Engineer: The target is the PpiC domain of the chaperone SurA from Idiomarina loihiensis.

Target sequence: QTEYRLAQILISADSNSSQAELEKAKERANTVLNLLDKGSDFADLAVRSSSGSAALDGGDLGWMTVNGMPTLFAEAVDGKSVGDVVGPIRSGIGFHILKVQD

Starting minibinder: RRRLRRALFRAFDSEDGDALFDLAREFLIEEIGVPRERVRRFSDRQLLDLASRLVFGFARASEDAESYERLREQVRRFVAAR

Predicted complex (target, then binder):
């Protein structure tokens, strides 16, 4: 089975958020992506910006099989290489930025 | 527990935050044994945090009982820290 070790930056927003709140969350996610494109450290940004439970661990979600992860994540990381960053991905809990760590 | 995993992933993928909250509450009541009165006192922020932990906990858990028990213990710690 194919396994990925993923890190995450999560900008929280649920379906009860207003459109304005959703747009602000999306803008924050895009700001983080732009900083990553400019060479900012993913783990540092996770600590500063992520609402995810792994934020203090640099966003590390650990190892997951493709069959074990949500379809949104499986589709997003399909064909990606170590070091690749993908996002923003909209889910029921917010906007996700993922990094393929291994 | 397969039913809860599928429902969580479906709600996650479909951006259904209400379903995620309902499933997080169901997990606390059915799988952890938290009284309904205490579950009602969880805030929306706490339920969102729990739902996130459940989605990724199920994603990391293999289908064996040991992996599932580790997820349940993580949720017990989450509840205790509240």
């Amino acid at each position: 089975q194919t396994e990925y070790r993923l890190a995450q930056i999560l900008i929280s927003a649920d379906s009860n958020s207003s459109q304005a709140e959703l747009e602000k969350a999306k803008e924050r996610a895009n700001t983080v992506l732009n900083l990553l494109d400019k060479g900012s450290d993913f783990a540092d940004l996770a600590v500063r910006s992520s609402s995810g439970s792994a934020a203090l661990d640099g966003g590390d979600l650990g190892w997951m099989t493709v069959n074990g992860m949500p379809t949104l994540f499986a589709e997003a990381v399909d064909g990606k290489s170590v070091g690749d960053v993908v996002g923003p991905i909209r889910s029921g809990i917010g906007f996700h930025i993922l990094k393929v760590q291994d | 527990r397969r039913r809860l995993r599928r429902a969580l992933f479906r709600a996650f993928d479909s951006e259904d935050g209400d379903a995620l909250f309902d499933l997080a509450r169901e997990f606390l009541i059915e799988e952890i044994g938290v009284p309904r009165e205490r579950v009602r006192r969880f805030s929306d922020r706490q339920l969102l945090d729990l739902a996130s932990r459940l989605v990724f906990g199920f994603a990391r858990a293999s289908e064996d009982a040991e992996s599932y028990e580790r997820l349940r213990e993580q949720v017990r710690r989450f509840v205790a820290a509240r």

Analyst: The complexes are modelled, so every structure and binding outcome here is a prediction rather than a measurement.

Engineer: Round one mutates the binder with E63D. What happens?

Analyst: The prediction is essentially unchanged, and the parent sequence stays. This loop position makes no lasting contact with the target as either glutamate or the shorter aspartate.

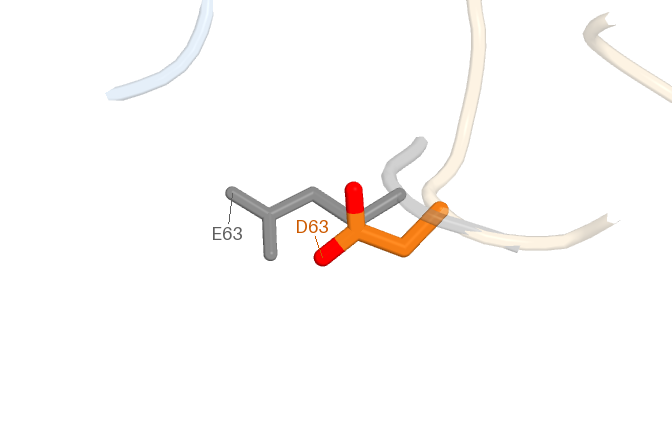
E63D, with the old side chain gray and the new one orange; target residues, blue in these close-ups, are too distant to appear. Here and below, any dashes link polar atoms that lie close in one sampled model; some don't hold up in repeat predictions, and the text doesn't count them.

Engineer: What about S52E, in helix 4?

Analyst: It comes out ahead in the prediction and becomes the parent sequence. Serine only grazes target L10 and I93. Glutamate packs against both, along with target G52 and S53, and hydrogen-bonds to Q8 and S53. Its length probably lets it cover the hydrophobic residues while delivering a carboxylate to polar partners.

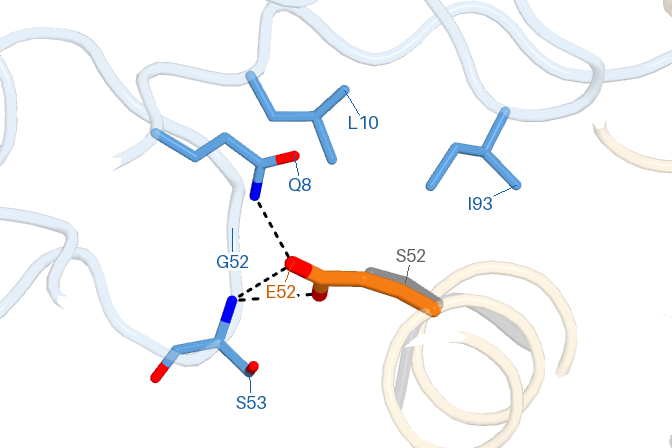
S52E beside target Q8, L10, G52, S53 and I93.

Engineer: How does D18E+L48F do?

Analyst: The modelled interaction gets weaker, so neither is kept. In helix 2, residue 18 still hydrogen-bonds to target S15, now through backbone. In helix 4, leucine rests on target D14 and I93, whereas phenylalanine leaves D14 and meets L10, S12, S51 and I93. Binder D44 also loses a hydrogen bond to target N16. The ring may fit less well, but either mutation could be responsible.

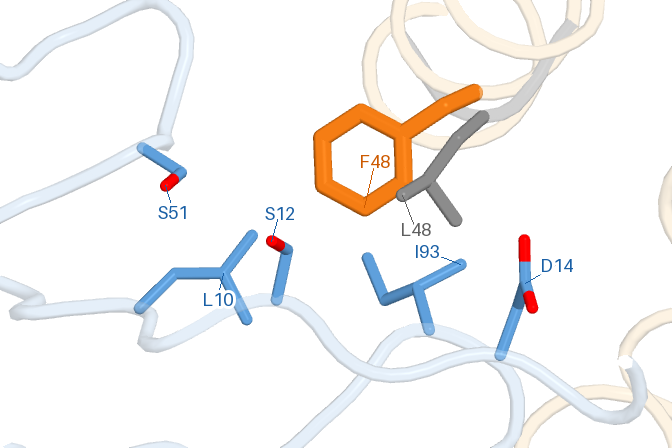
L48F with target L10, S12, D14, S51 and I93.

Engineer: And R45K+R60Y, both in helix 4?

Analyst: That pair is less likely to bind, by the model, and is dropped. Lysine gives up arginine's faint contact with target S51. Tyrosine keeps the hydrogen bond to the target's L61 backbone and adds packing on M64. Elsewhere, binder F9, D13 and R53 lose contacts with target M69, T71 and S53, respectively, which may outweigh that gain.

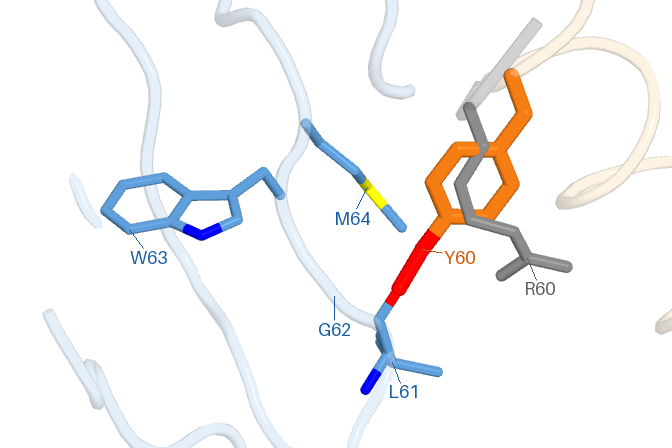
R60Y near target L61, G62, W63 and M64.

Engineer: What does D16I+F56W change?

Analyst: The predicted effect is about neutral, leaving the parent sequence in place. Loop residue 16 trades a light touch on target G92 for one on S15. In helix 4, tryptophan keeps phenylalanine's packing on target Q8, L61 and F73 and adds M64. Binder S14 gains a backbone hydrogen bond to target G92, but binder F12 and E15 lose some packing, so gains and losses may cancel.

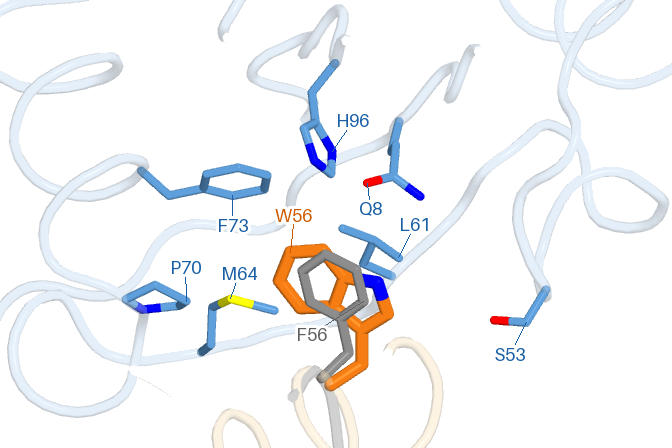
F56W among target Q8, S53, L61, M64, P70, F73 and H96.

Engineer: E63D comes up again, now with E52 present. What is the result?

Analyst: It comes out level in the prediction and is not adopted. Neither side chain settles against the target.

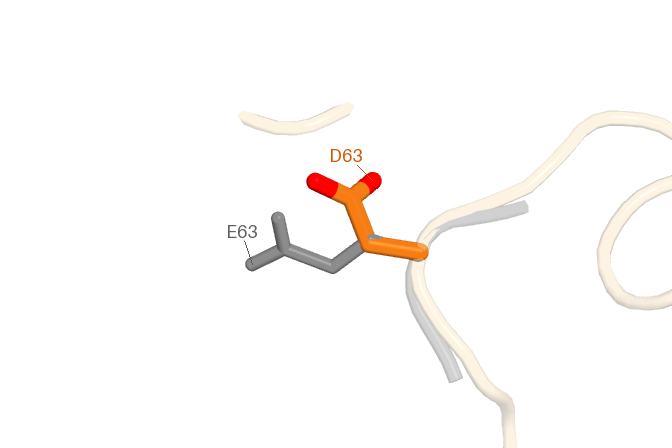
E63D, with no target residue near enough to draw.

Engineer: Next is E15G+G17T. How does it compare?

Analyst: The modelled interaction gets stronger, and both enter the parent sequence. Loop residue 15 gives up its packing on target R90 and S91. In helix 2, threonine replaces a glycine that hardly reaches the target: it packs on target D14 and S15 and hydrogen-bonds to the backbones of S15 and G92. Binder E52 loses a hydrogen bond to target S53. A short hydroxyl side chain plausibly suits these target loops, and glycine may help the binder's loop bend, though their contributions cannot be separated.

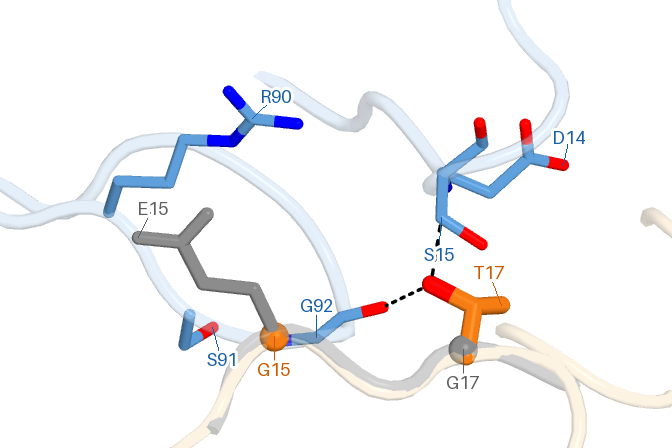
G17T and E15G with target D14, S15, R90, S91 and G92.

Engineer: What about R60W alone?

Analyst: Its predicted effect is negative, so arginine stays. The hydrogen bond to the target's L61 backbone survives, but packing shifts from M64 to L61, and binder A59 also loses target M64. Together with the tyrosine round, this suggests that a flexible, charged side chain suits the position better than a ring.

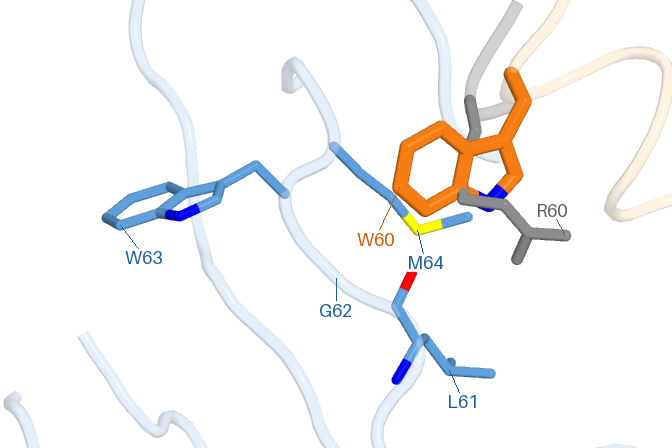
R60W next to target L61, G62, W63 and M64.

Engineer: How does F9N+F56V fare?

Analyst: The model makes it more likely to bind, and it becomes the parent sequence. In helix 1, asparagine keeps phenylalanine's contact with target P70, loses M69 and hydrogen-bonds to the G68 backbone. Binder R5 switches from hydrogen-bonding to that residue to packing on it, while binder D13 gains packing on target P70 and a hydrogen bond to T71. Valine at 56 retains only target L61. Removing the rings may let helix 1 seat better, but neither mutation is tested alone.

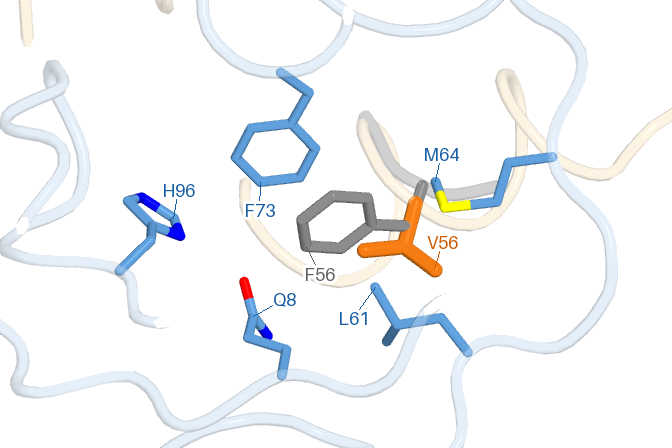
F56V with target Q8, L61, M64, F73 and H96.

Engineer: And L48K+E63D?

Analyst: This falls behind in the prediction and is set aside. Lysine keeps leucine's contacts with target D14 and I93, adding a salt bridge to D14 and a hydrogen bond to S12. However, binder F12 loses its backbone hydrogen bond to target G92. Residue 63 remains out of contact and is neutral in its solo rounds, so lysine is the likelier cause. Shielding its charge from water beside hydrophobic I93 may cost more than the salt bridge returns.

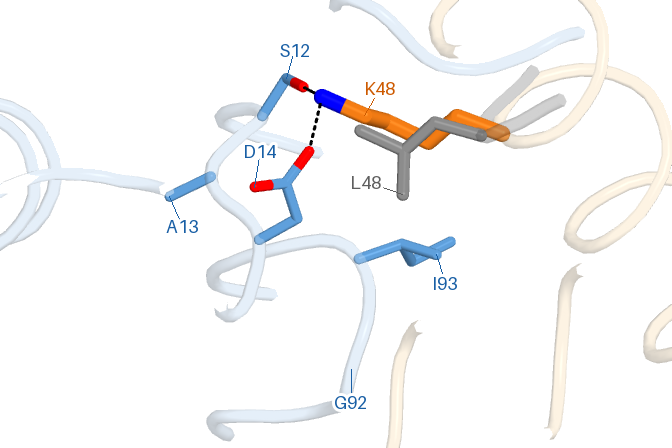
L48K beside target S12, A13, D14, G92 and I93.

Engineer: What does D44S+R82Q do?

Analyst: The predicted effect is positive, and both are carried forward. In helix 4, aspartate only brushes target N16, and serine only brushes D14. Residue 82, at the binder's tail, has no stable target contact either way. Binder L48 gains packing on target A13. Removing a negative charge near target D14 could help, but these small contact changes do not fully explain the result.

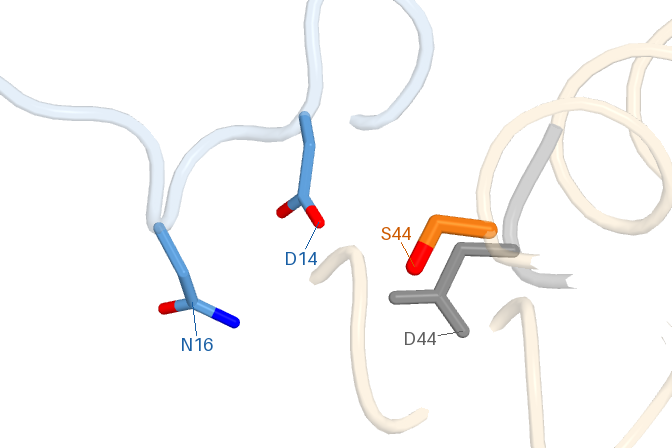
D44S near target D14 and N16.

Engineer: How about T17Y+A51I?

Analyst: It comes out far behind in the prediction, so the parent sequence stands. Tyrosine packs on target S15 and N16 and hydrogen-bonds to N16, but forfeits threonine's bonds to S15 and G92. Binder G15 and D18 also lose hydrogen bonds to that S15–N16 loop. In helix 4, isoleucine presses on target I93, which alanine hardly touches. The ring probably disrupts a close polar fit, although crowding at 51 could contribute.

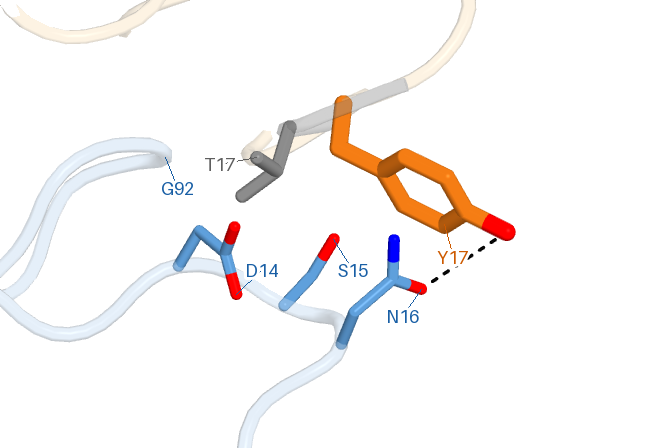
T17Y with target D14, S15, N16 and G92.

Engineer: What happens with A11F+F12L, in helix 1?

Analyst: The modelled interaction gets much weaker, and both are discarded. Residue 11 only skims target G92 before and after. Binder F12 nestles among target P70, L72, F73, S91, I93 and H96. Leucine keeps the backbone hydrogen bond to G92 but no longer reaches L72, F73 or H96. An underfilled, largely hydrophobic pocket is the likely explanation, though A11F may share the cost.

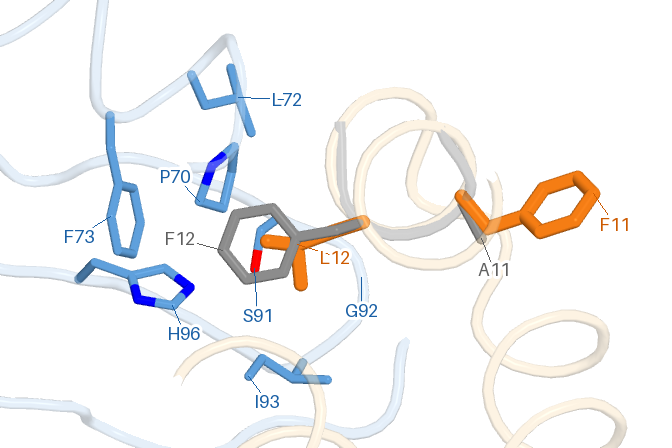
F12L and A11F with target P70, L72, F73, S91, G92, I93 and H96.

Engineer: And N9I+T17K?

Analyst: By the model, it is far less likely to bind, and it is not retained. Isoleucine still packs on target P70, but its side chain cannot hydrogen-bond to G68 as asparagine does; binder R5 picks up that bond instead. Lysine bonds to the target's A13 and D14 backbones in place of S15 and G92, and binder G15 loses its bond to target S15. Both positions seem to prefer short polar groups, though the loss cannot be divided between them.

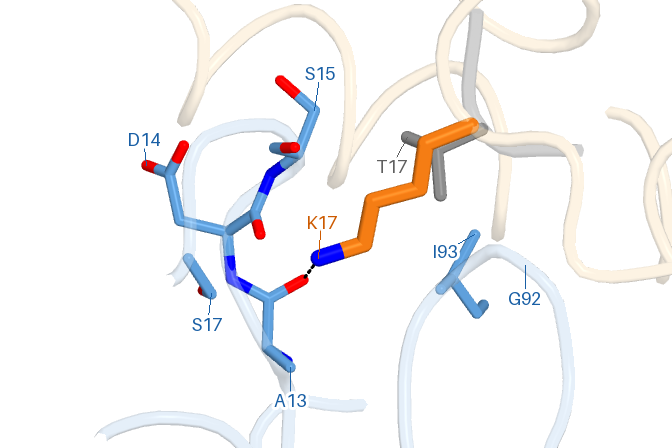
T17K near target A13, D14, S15, S17, G92 and I93.

Engineer: What about G15L+R53N?

Analyst: The predicted effect is strongly negative, so the parent sequence is unchanged. Leucine packs on target R90 and S91, as the original glutamate does, but loses glycine's backbone hydrogen bond to target S15. Binder T17 and D18 lose bonds to target S15 and N16, suggesting that a side chain at 15 disturbs this region. In helix 4, asparagine only just reaches target S53, where arginine packs, which may also matter.

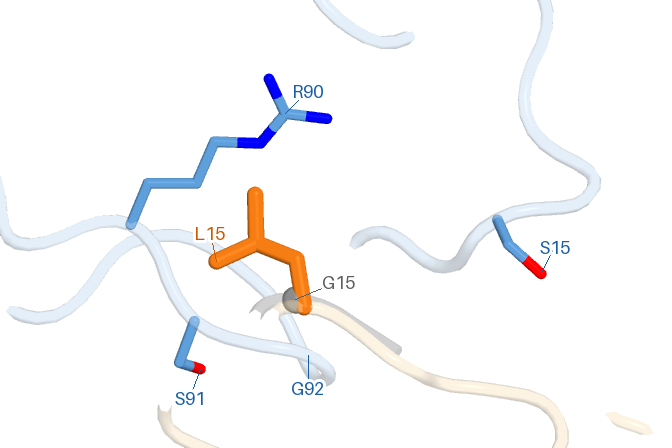
G15L with target S15, R90, S91 and G92.

Engineer: How does D18L+A59L turn out?

Analyst: It lands well behind in the prediction and is dropped. Leucine at 18 touches target N16 but cannot replace aspartate's hydrogen bond. In helix 4, alanine fits against target M64 and M69, whereas leucine meets P70 instead. Binder R5 and N9 both lose their contacts with target G68, so the extra bulk may displace helix 1. Either mutation could contribute.

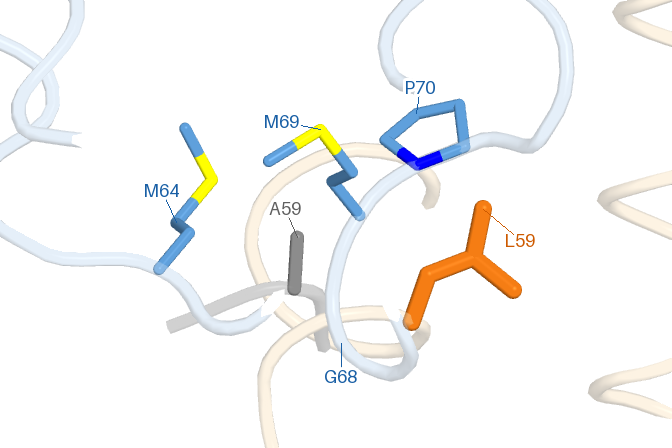
A59L beside target M64, G68, M69 and P70.

Engineer: Which design is best overall, and what does this target want?

Analyst: The parent sequence from round eleven, which carries F9N+E15G+G17T+D44S+S52E+F56V+R82Q. It comes out far ahead of the start in the prediction, with a confidently modelled interface.

Final sequence: RRRLRRALNRAFDSGDTDALFDLAREFLIEEIGVPRERVRRFSSRQLLDLAERLVVGFARASEDAESYERLREQVRRFVAAQ

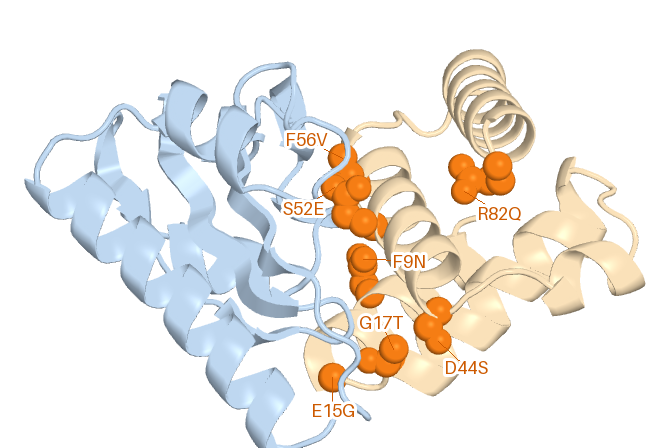
The final complex, with the target pale blue, the binder pale orange and side chains that differ from the start as orange spheres.

Analyst: The predictions favor an aromatic anchor at binder F12, filling the pocket lined by target P70, L72, F73, I93 and H96. Beside it, the binder's short polar N9 and D13 hydrogen-bond to target G68, T71 and L72. The target's S15, N16 and G92 appear to suit glycine at binder position 15, threonine at 17 and aspartate at 18.

Along helix 4, the clearest single predicted gain is glutamate at 52, reaching target Q8 and S53. The model also favors leucine at 48 against target I93, a small residue at 59 against M64 and M69, and arginine at 60 by L61. Position 56 needs no ring.

The predictions argue against shrinking F12, adding bulk at 15, 17 or 59, placing a ring at 48 or 60, or putting lysine at 48. Most of that evidence comes from paired mutations, so individual preferences remain tentative.